# Reading a nanobody's interface with an aspartyl protease

The nanobody covers a patch of strands and loops on an aspartyl protease from Chloroflexota, where oily side chains mix with charged groups and exposed backbone. All structures and binding changes here are computational predictions, not observations.

Target: MEPGAMGFVHVNIRLSNPSEPDRAEEVNVLVDTGATLSVFPSGLLDRLGIQRTGQRRLRGFGGVIMRATGTVNLTYGGEVAGVTAVFGEDSDPTVMGVTALESLGFNVNPVAGGLDRVEMLI

Starting nanobody: QVQLQESGGGLVQAGGSLRLSCAASGTISRFFLMGWYRQAPGKERELVAGIYYDGSTKYADSVKSRFTISRDNAKNTVYLQMNSLKPEDTAVYYCAAQRGHLSDDEYWGQGTQVTVSS

Co-folded model of the target and the binder:
Amino acid sequence: MEPGAMGFVHVNIRLSNPSEPDRAEEVNVLVDTGATLSVFPSGLLDRLGIQRTGQRRLRGFGGVIMRATGTVNLTYGGEVAGVTAVFGEDSDPTVMGVTALESLGFNVNPVAGGLDRVEMLI
Amino acid sequence: QVQLQESGGGLVQAGGSLRLSCAASGTISRFFLMGWYRQAPGKERELVAGIYYDGSTKYADSVKSRFTISRDNAKNTVYLQMNSLKPEDTAVYYCAAQRGHLSDDEYWGQGTQVTVSS
């Protein structure tokens, strides 16, 4: 196993309910630059009170599947972003996708095994 | 730019074994998920086995305990060891890869024929 060698890094983030900010949990996630949407365990999202407000056709390994989605706040490095997340089933790993990464303003640093803030120069 | 090339298919008697290989070439050196599907004539393509970025594996119930998926990261290649083959395993076997979890970025090989005679 070559951790951090190919754009796959793990970080800890805080998930919270946008309507109830005190309902929050820390979670270790794979930063998955190949995935558009973040996927979190349904049990975790349910504990946070995240509502299933949509669903999405997605490509699982085995064909097209349907998953529920909802809105959750992610916090990392002092930045907060509200994103659409997939309610993951038991077979789904916990991942932070590209939309979350970009909304938080970070890039992957595979050498250091973490995330670098994208600086705003203007 | 990813190209998947399967090899190792062929004709084998029931009870026999085959080892399929899938070599990935191109600019992506690691996939979130790689694995094998198969499609018999007149049937839908079905999952056989997959291996995730962290080495964990998944198998269809029909091949569990008989098939083993593995990966050589240095060669960017996945293997499917197929033991105790049955005539119902006869199909075209396709290598597939996903760049990210639940990603539309998926790649497919051209397929390799496995024929199991009784």

Numbering is sequential along each chain, with no antibody scheme. Residues belong to the binder unless marked as the target's. Each design is compared with the parent sequence, the best so far, which carries forward unless replaced.

## R30L, F31P, L102D

Q: Does R30L/F31P/L102D damage the interface?

A: Yes, predicted binding suffers badly. In the parent, CDR1's R30 rests on target F8, F31 grazes it, and CDR3's L102 meets target L58. No reliable pose emerges. Aspartate may be unwelcome beside leucine, and proline may distort CDR1.

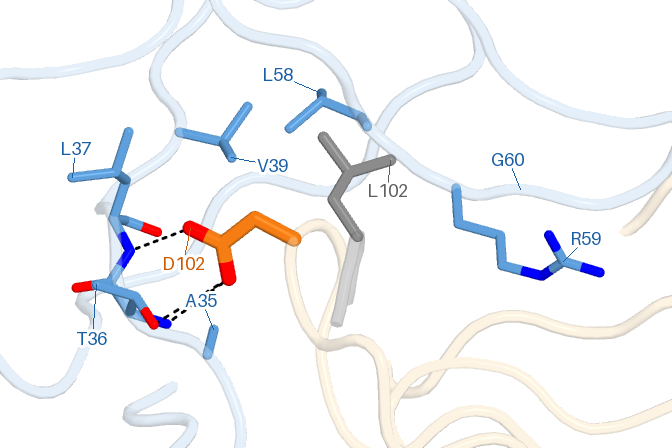
L102D near target V39 and L58, with the old side chain gray, the new orange and the target blue. In every panel, a dashed line is a polar contact in that particular model; the discussion ignores those that don't recur across predictions.

## G55L, R99Y

Q: What does G55L/R99Y do to affinity?

A: Lowers it, by prediction. CDR2's G55 has no lasting contact, while CDR3's R99 lies against target G34. The variant's placement is uncertain, leaving the cause open.

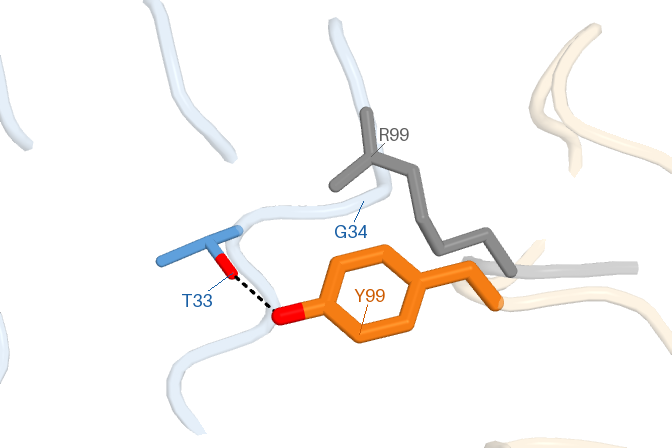
R99Y near target T33 and G34.

## F32D, H101R

Q: Is F32D/H101R a stronger binder?

A: No, it is modelled as weaker, without a dependable pose. CDR1's F32 covers target F8, L30 and P93. CDR3's H101 sits against target V39, P93 and V95, hydrogen-bonding to target D92. Charges probably suit these largely oily surfaces poorly.

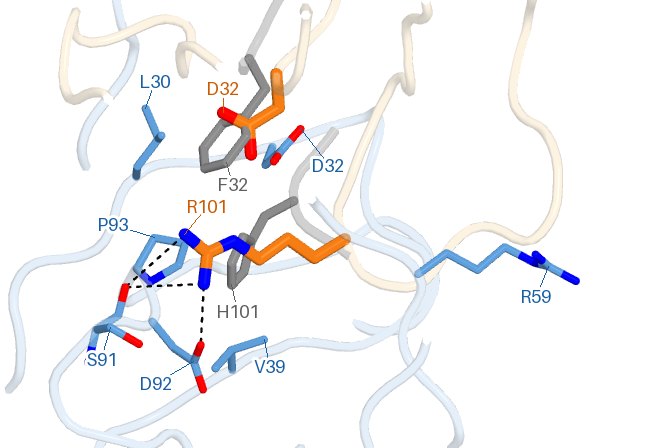
H101R and F32D near target L30, D92 and P93.

## R30S, L33T, H101F

Q: Up, down or flat: where does R30S/L33T/H101F send binding?

A: Up, in the prediction, making this the new parent. S30 only brushes target F8, and T33 keeps leucine's contact with target F61. F101 gives up the target D92 hydrogen bond and V95 contact, but retains its backbone bond to target D32 and packing on target V39, D92 and P93. A nonpolar ring may suit this pocket, though the mutations share the credit.

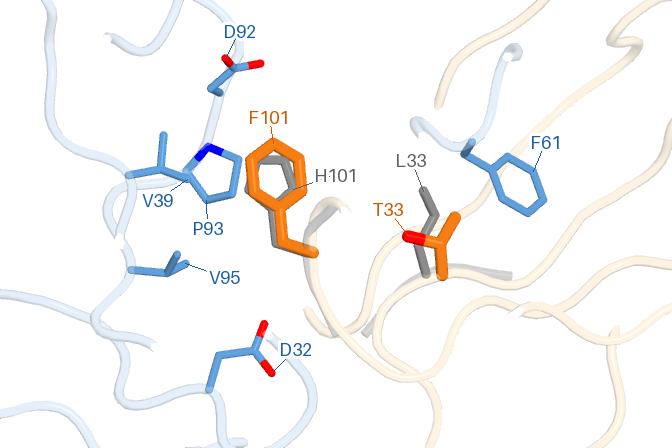
H101F and L33T near target V39, F61 and P93.

## G100Y, F101V

Q: Does binding get better or worse with G100Y/F101V?

A: Much worse, most likely, and no trustworthy pose remains. CDR3's G100 skims target D32, G34 and A35. Tyrosine may not fit there, while valine may underfill F101's pocket.

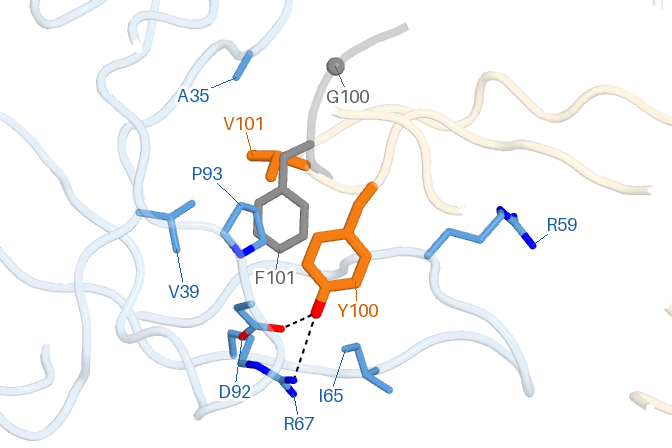
F101V and G100Y near target A35, V39 and P93.

## F32K, A96N, D104T

Q: Is binding diminished by F32K/A96N/D104T?

A: Yes, sharply in the model, which cannot place it reliably. The parent's F32 meets target L30 and P93, A96 meets target F61, and D104 forms a salt bridge with target R59. The mutations plausibly spoil both nonpolar packing and charge pairing.

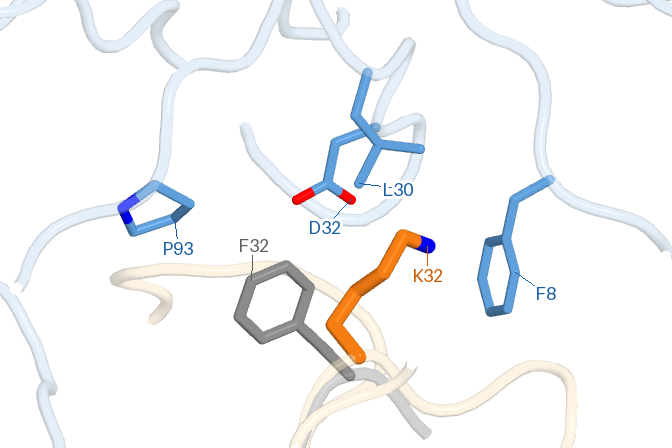
F32K near target F8, L30 and P93.

## T33V, R99G, F101H

Q: Does T33V/R99G/F101H harm the interface?

A: No, predicted binding holds about level, and the parent stays. V33 still meets target F61, while G99 merely grazes target G34. H101 restores the target D92 hydrogen bond, and Q98 gains one to target F61's backbone. Gains and losses may cancel.

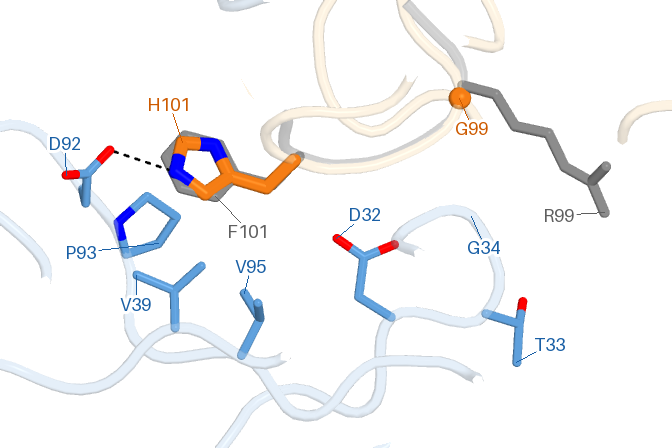
F101H and R99G near target G34 and D92.

## S30N, L102S

Q: What does S30N/L102S do to affinity?

A: Lowers it greatly, as computed, leaving the pose unresolved. S30 is only lightly engaged, but L102 packs against target L58 and I65. Small, polar serine probably cannot replace that hydrophobic contact.

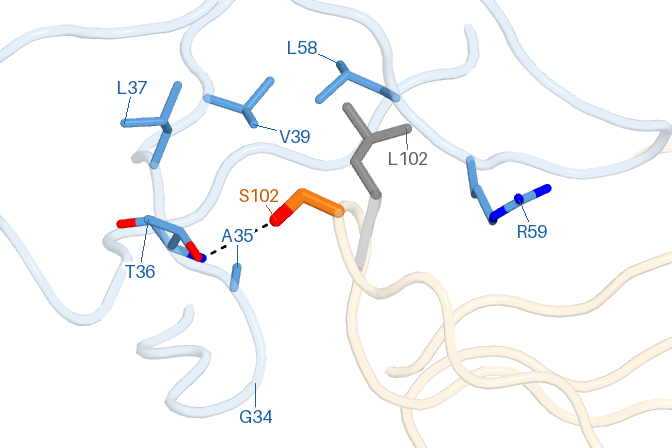
L102S near target V39 and L58.

## F32V, Y52I

Q: Is F32V/Y52I a stronger binder?

A: Yes, it is predicted to be stronger and becomes the parent. V32 keeps target L30 but releases target P93, which CDR2's I52 now covers, whereas Y52 had no stable contact. Framework N73 also reaches target F8, and Q98 packs against target F61. The two aliphatic side chains may share this surface better than two bulky rings.

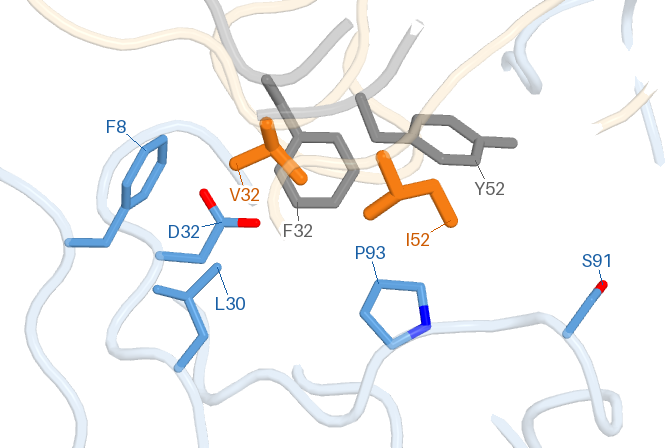
F32V and Y52I near target L30 and P93.

## V32F, I52Y, F101H

Q: Up, down or flat: where does V32F/I52Y/F101H send binding?

A: Far down, by prediction. F32 reclaims target P93, Y52 disengages, and H101 bonds to target D92. Meanwhile, CDR2's Y53 loses its packing and hydrogen bond with target H10, and N73 leaves target F8. Those indirect losses may outweigh the added bond.

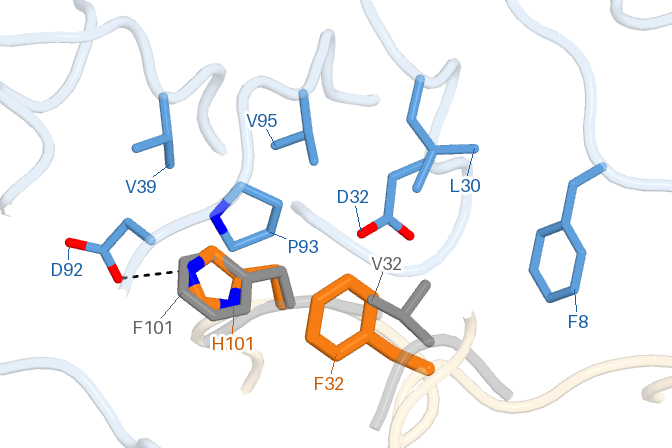
F101H and V32F near target L30, D92 and P93.

## S30T, G100L, S103V

Q: Does binding get better or worse with S30T/G100L/S103V?

A: Much worse, the model suggests, with no settled pose. In this parent, S30 rests on target F8 and S103 hydrogen-bonds to target G34's backbone. Valine lacks serine's hydroxyl, and leucine may crowd the tight approach at G100.

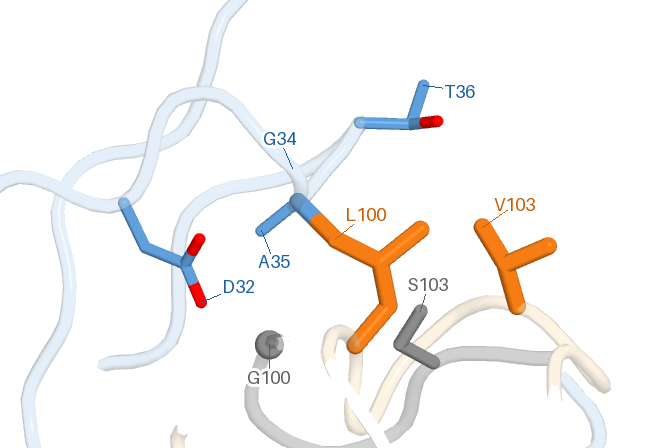
G100L and S103V near target G34 and A35.

## V32T, M34F

Q: Is binding diminished by V32T/M34F?

A: Yes, predicted binding falls steeply. T32 trades target L30 packing for a hydrogen bond to target D32, while F34, like methionine, only grazes target F61. I52 reaches that ring, but Y37 and Q98 stop packing on it, and S103 loses its bond to target G34. The new contacts apparently cannot compensate.

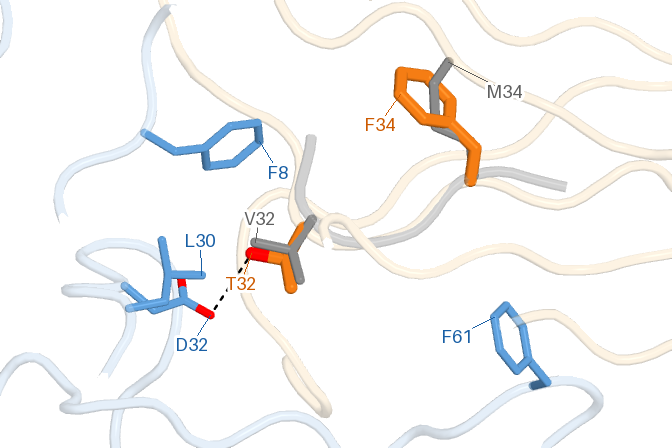
V32T and M34F near target L30, D32 and F61.

## Y53S, F101M

Q: Does Y53S/F101M damage the interface?

A: Yes, severely in the prediction, and the pose is uncertain. Y53 spans target F8, H10 and L30, while F101 occupies the pocket by target V39. Serine lacks tyrosine's reach, and flexible methionine may substitute poorly for a flat ring.

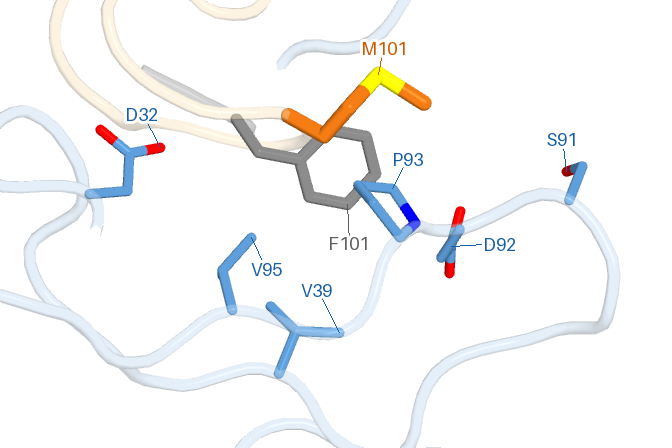
F101M near target V39, D92 and P93.

## G35W, Y53I

Q: What does G35W/Y53I do to affinity?

A: Lowers it, as modelled. CDR1's W35 packs against target F61, which glycine only brushed, but I53 keeps just target F8, losing target H10 and L30. Contacts from V32, Q98 and S103 also lapse, suggesting a disturbed fit.

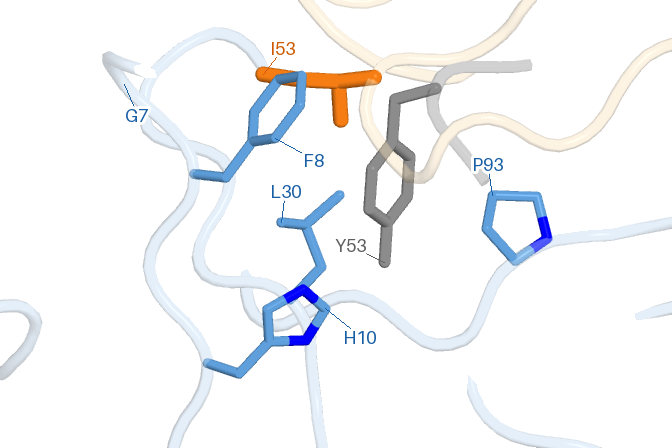
Y53I near target F8, H10 and L30.

## I52T, Q98K, E106L

Q: Is I52T/Q98K/E106L a stronger binder?

A: No, it is predicted to be weaker. T52 lets go of target P93. K98 keeps glutamine's contacts and adds target G60, while CDR3's L106 shifts from target R59 to F61. Y37 and S103 lose hydrogen bonds to the target's backbone. These losses, with the vacated proline, may explain the decline.

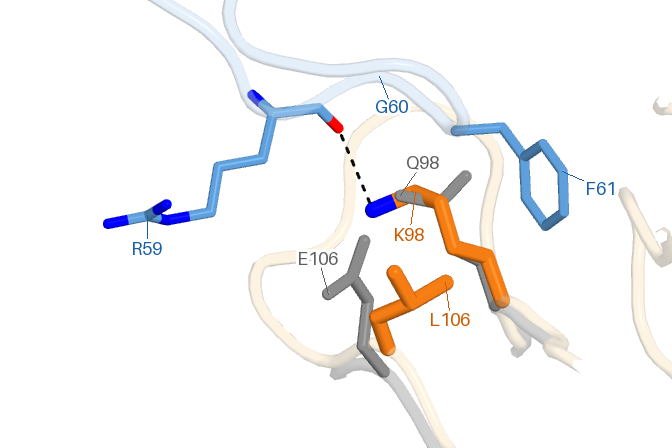
Q98K and E106L near target R59, G60 and F61.

## V32A, L102Y, D104V

Q: Up, down or flat: where does V32A/L102Y/D104V send binding?

A: Steeply down, in the model. Y102 broadens leucine's packing and hydrogen-bonds to target R67 and D92. However, A32 loses target L30, V104 forfeits the target R59 salt bridge, and Y53 leaves target H10. A richer contact in one place evidently need not rescue the whole.

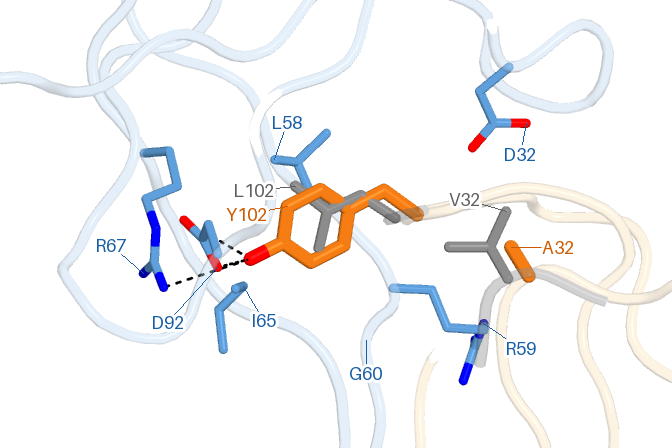
L102Y and V32A near target D32, L58, R67 and D92.

## D54Y, Q98D, F101Y

Q: Does binding get better or worse with D54Y/Q98D/F101Y?

A: Far worse, most likely, with no credible pose. CDR2's D54 has no regular partner, while Q98 bonds to target R59's backbone and packs on target F61. Aspartate may be too short for that role, and tyrosine's hydroxyl may crowd F101's pocket.

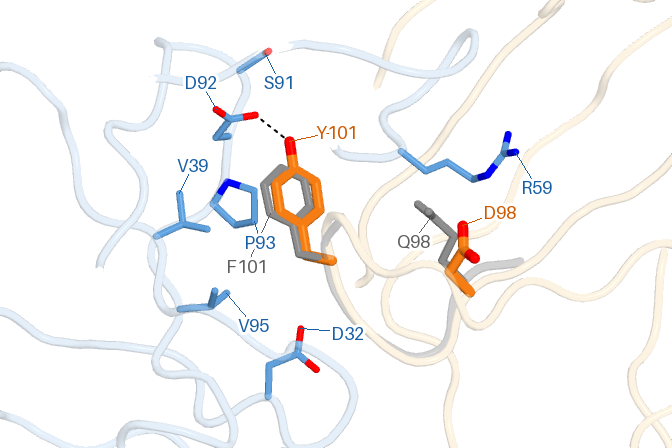
F101Y and Q98D near target V39, R59 and D92.

## Y53G, D54N, L102N

Q: Is binding diminished by Y53G/D54N/L102N?

A: Yes, greatly by prediction, and the placement is unreliable. Glycine removes the ring spanning target F8, H10 and L30, while asparagine brings a polar amide to target L58 and I65. Either seems costlier than changing the unengaged D54.

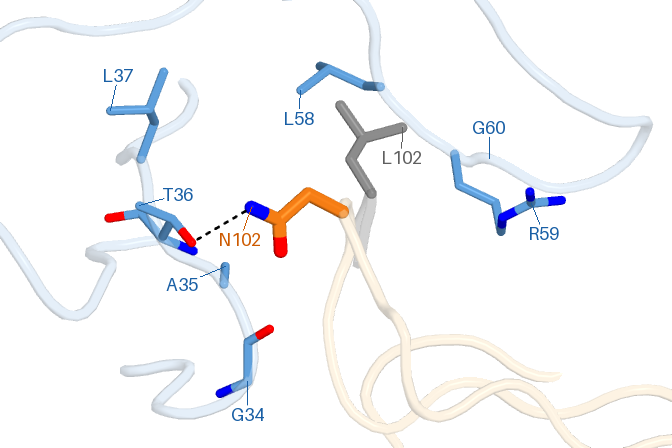
L102N near target L37 and L58.

## K58F, E106L

Q: Does K58F/E106L damage the interface?

A: No, it likely benefits binding and becomes the parent. CDR2's F58 packs against target F61, which lysine scarcely reached. L106 keeps glutamate's packing on target R59 and adds the same ring. F101 gains target V95, though V32 loses target L30. Enclosing target F61 plausibly helps, but neither mutation is tested alone.

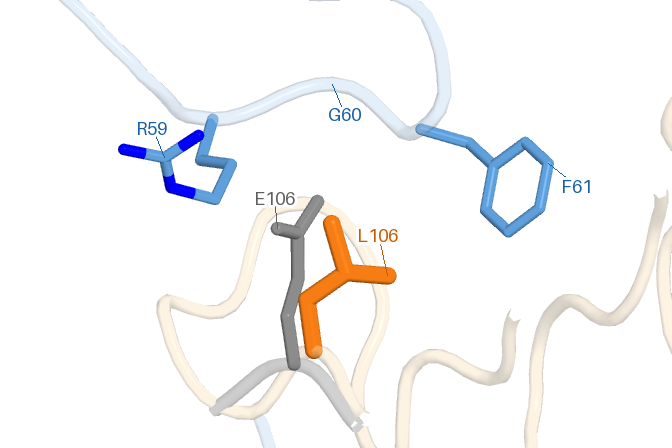
E106L near target R59, G60 and F61.

## The resulting nanobody

The best design overall carries R30S, F32V, L33T, Y52I, K58F, H101F and E106L. It is predicted to bind far better than the starting nanobody, with a confidently modelled interface.

Final sequence: QVQLQESGGGLVQAGGSLRLSCAASGTISSFVTMGWYRQAPGKERELVAGIIYDGSTFYADSVKSRFTISRDNAKNTVYLQMNSLKPEDTAVYYCAAQRGFLSDDLYWGQGTQVTVSS

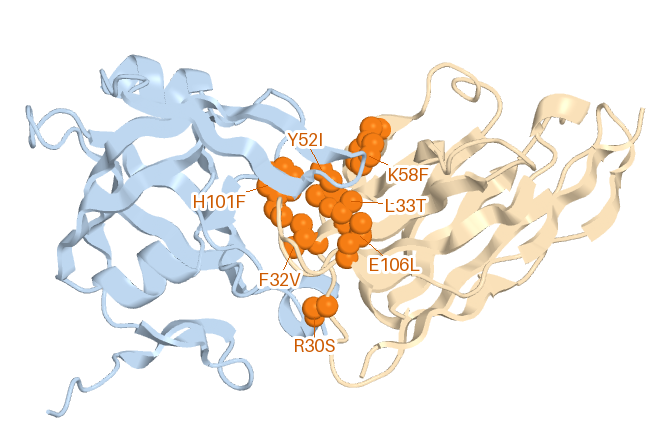
The final complex, with the target pale blue, the binder pale orange and side chains that differ from the start as orange spheres.

## What this target wants

The predictions favor a largely nonpolar enclosure for target F61, built from T33, Y37, L47, F58, A96, Q98 and L106. They also favor a flat ring at 101 against target V39 and P93, with phenylalanine retained and histidine tolerated in one combination. Leucine at 102 suits target L58 and I65, and isoleucine at 52, paired with valine at 32, covers target P93. Y53 supplies both a ring for target F8 and L30 and a hydrogen bond to target H10, with S30 also meeting target F8.

Polar contacts worth keeping are Q98 and S103 to the target's backbone, and acidic D104 to target R59.

The predictions argue against charge at 32, bulk at G100, small polar residues at 102 and shrinking Y53, and against new contacts that displace established ones. Because every design combines mutations, these preferences remain inferences.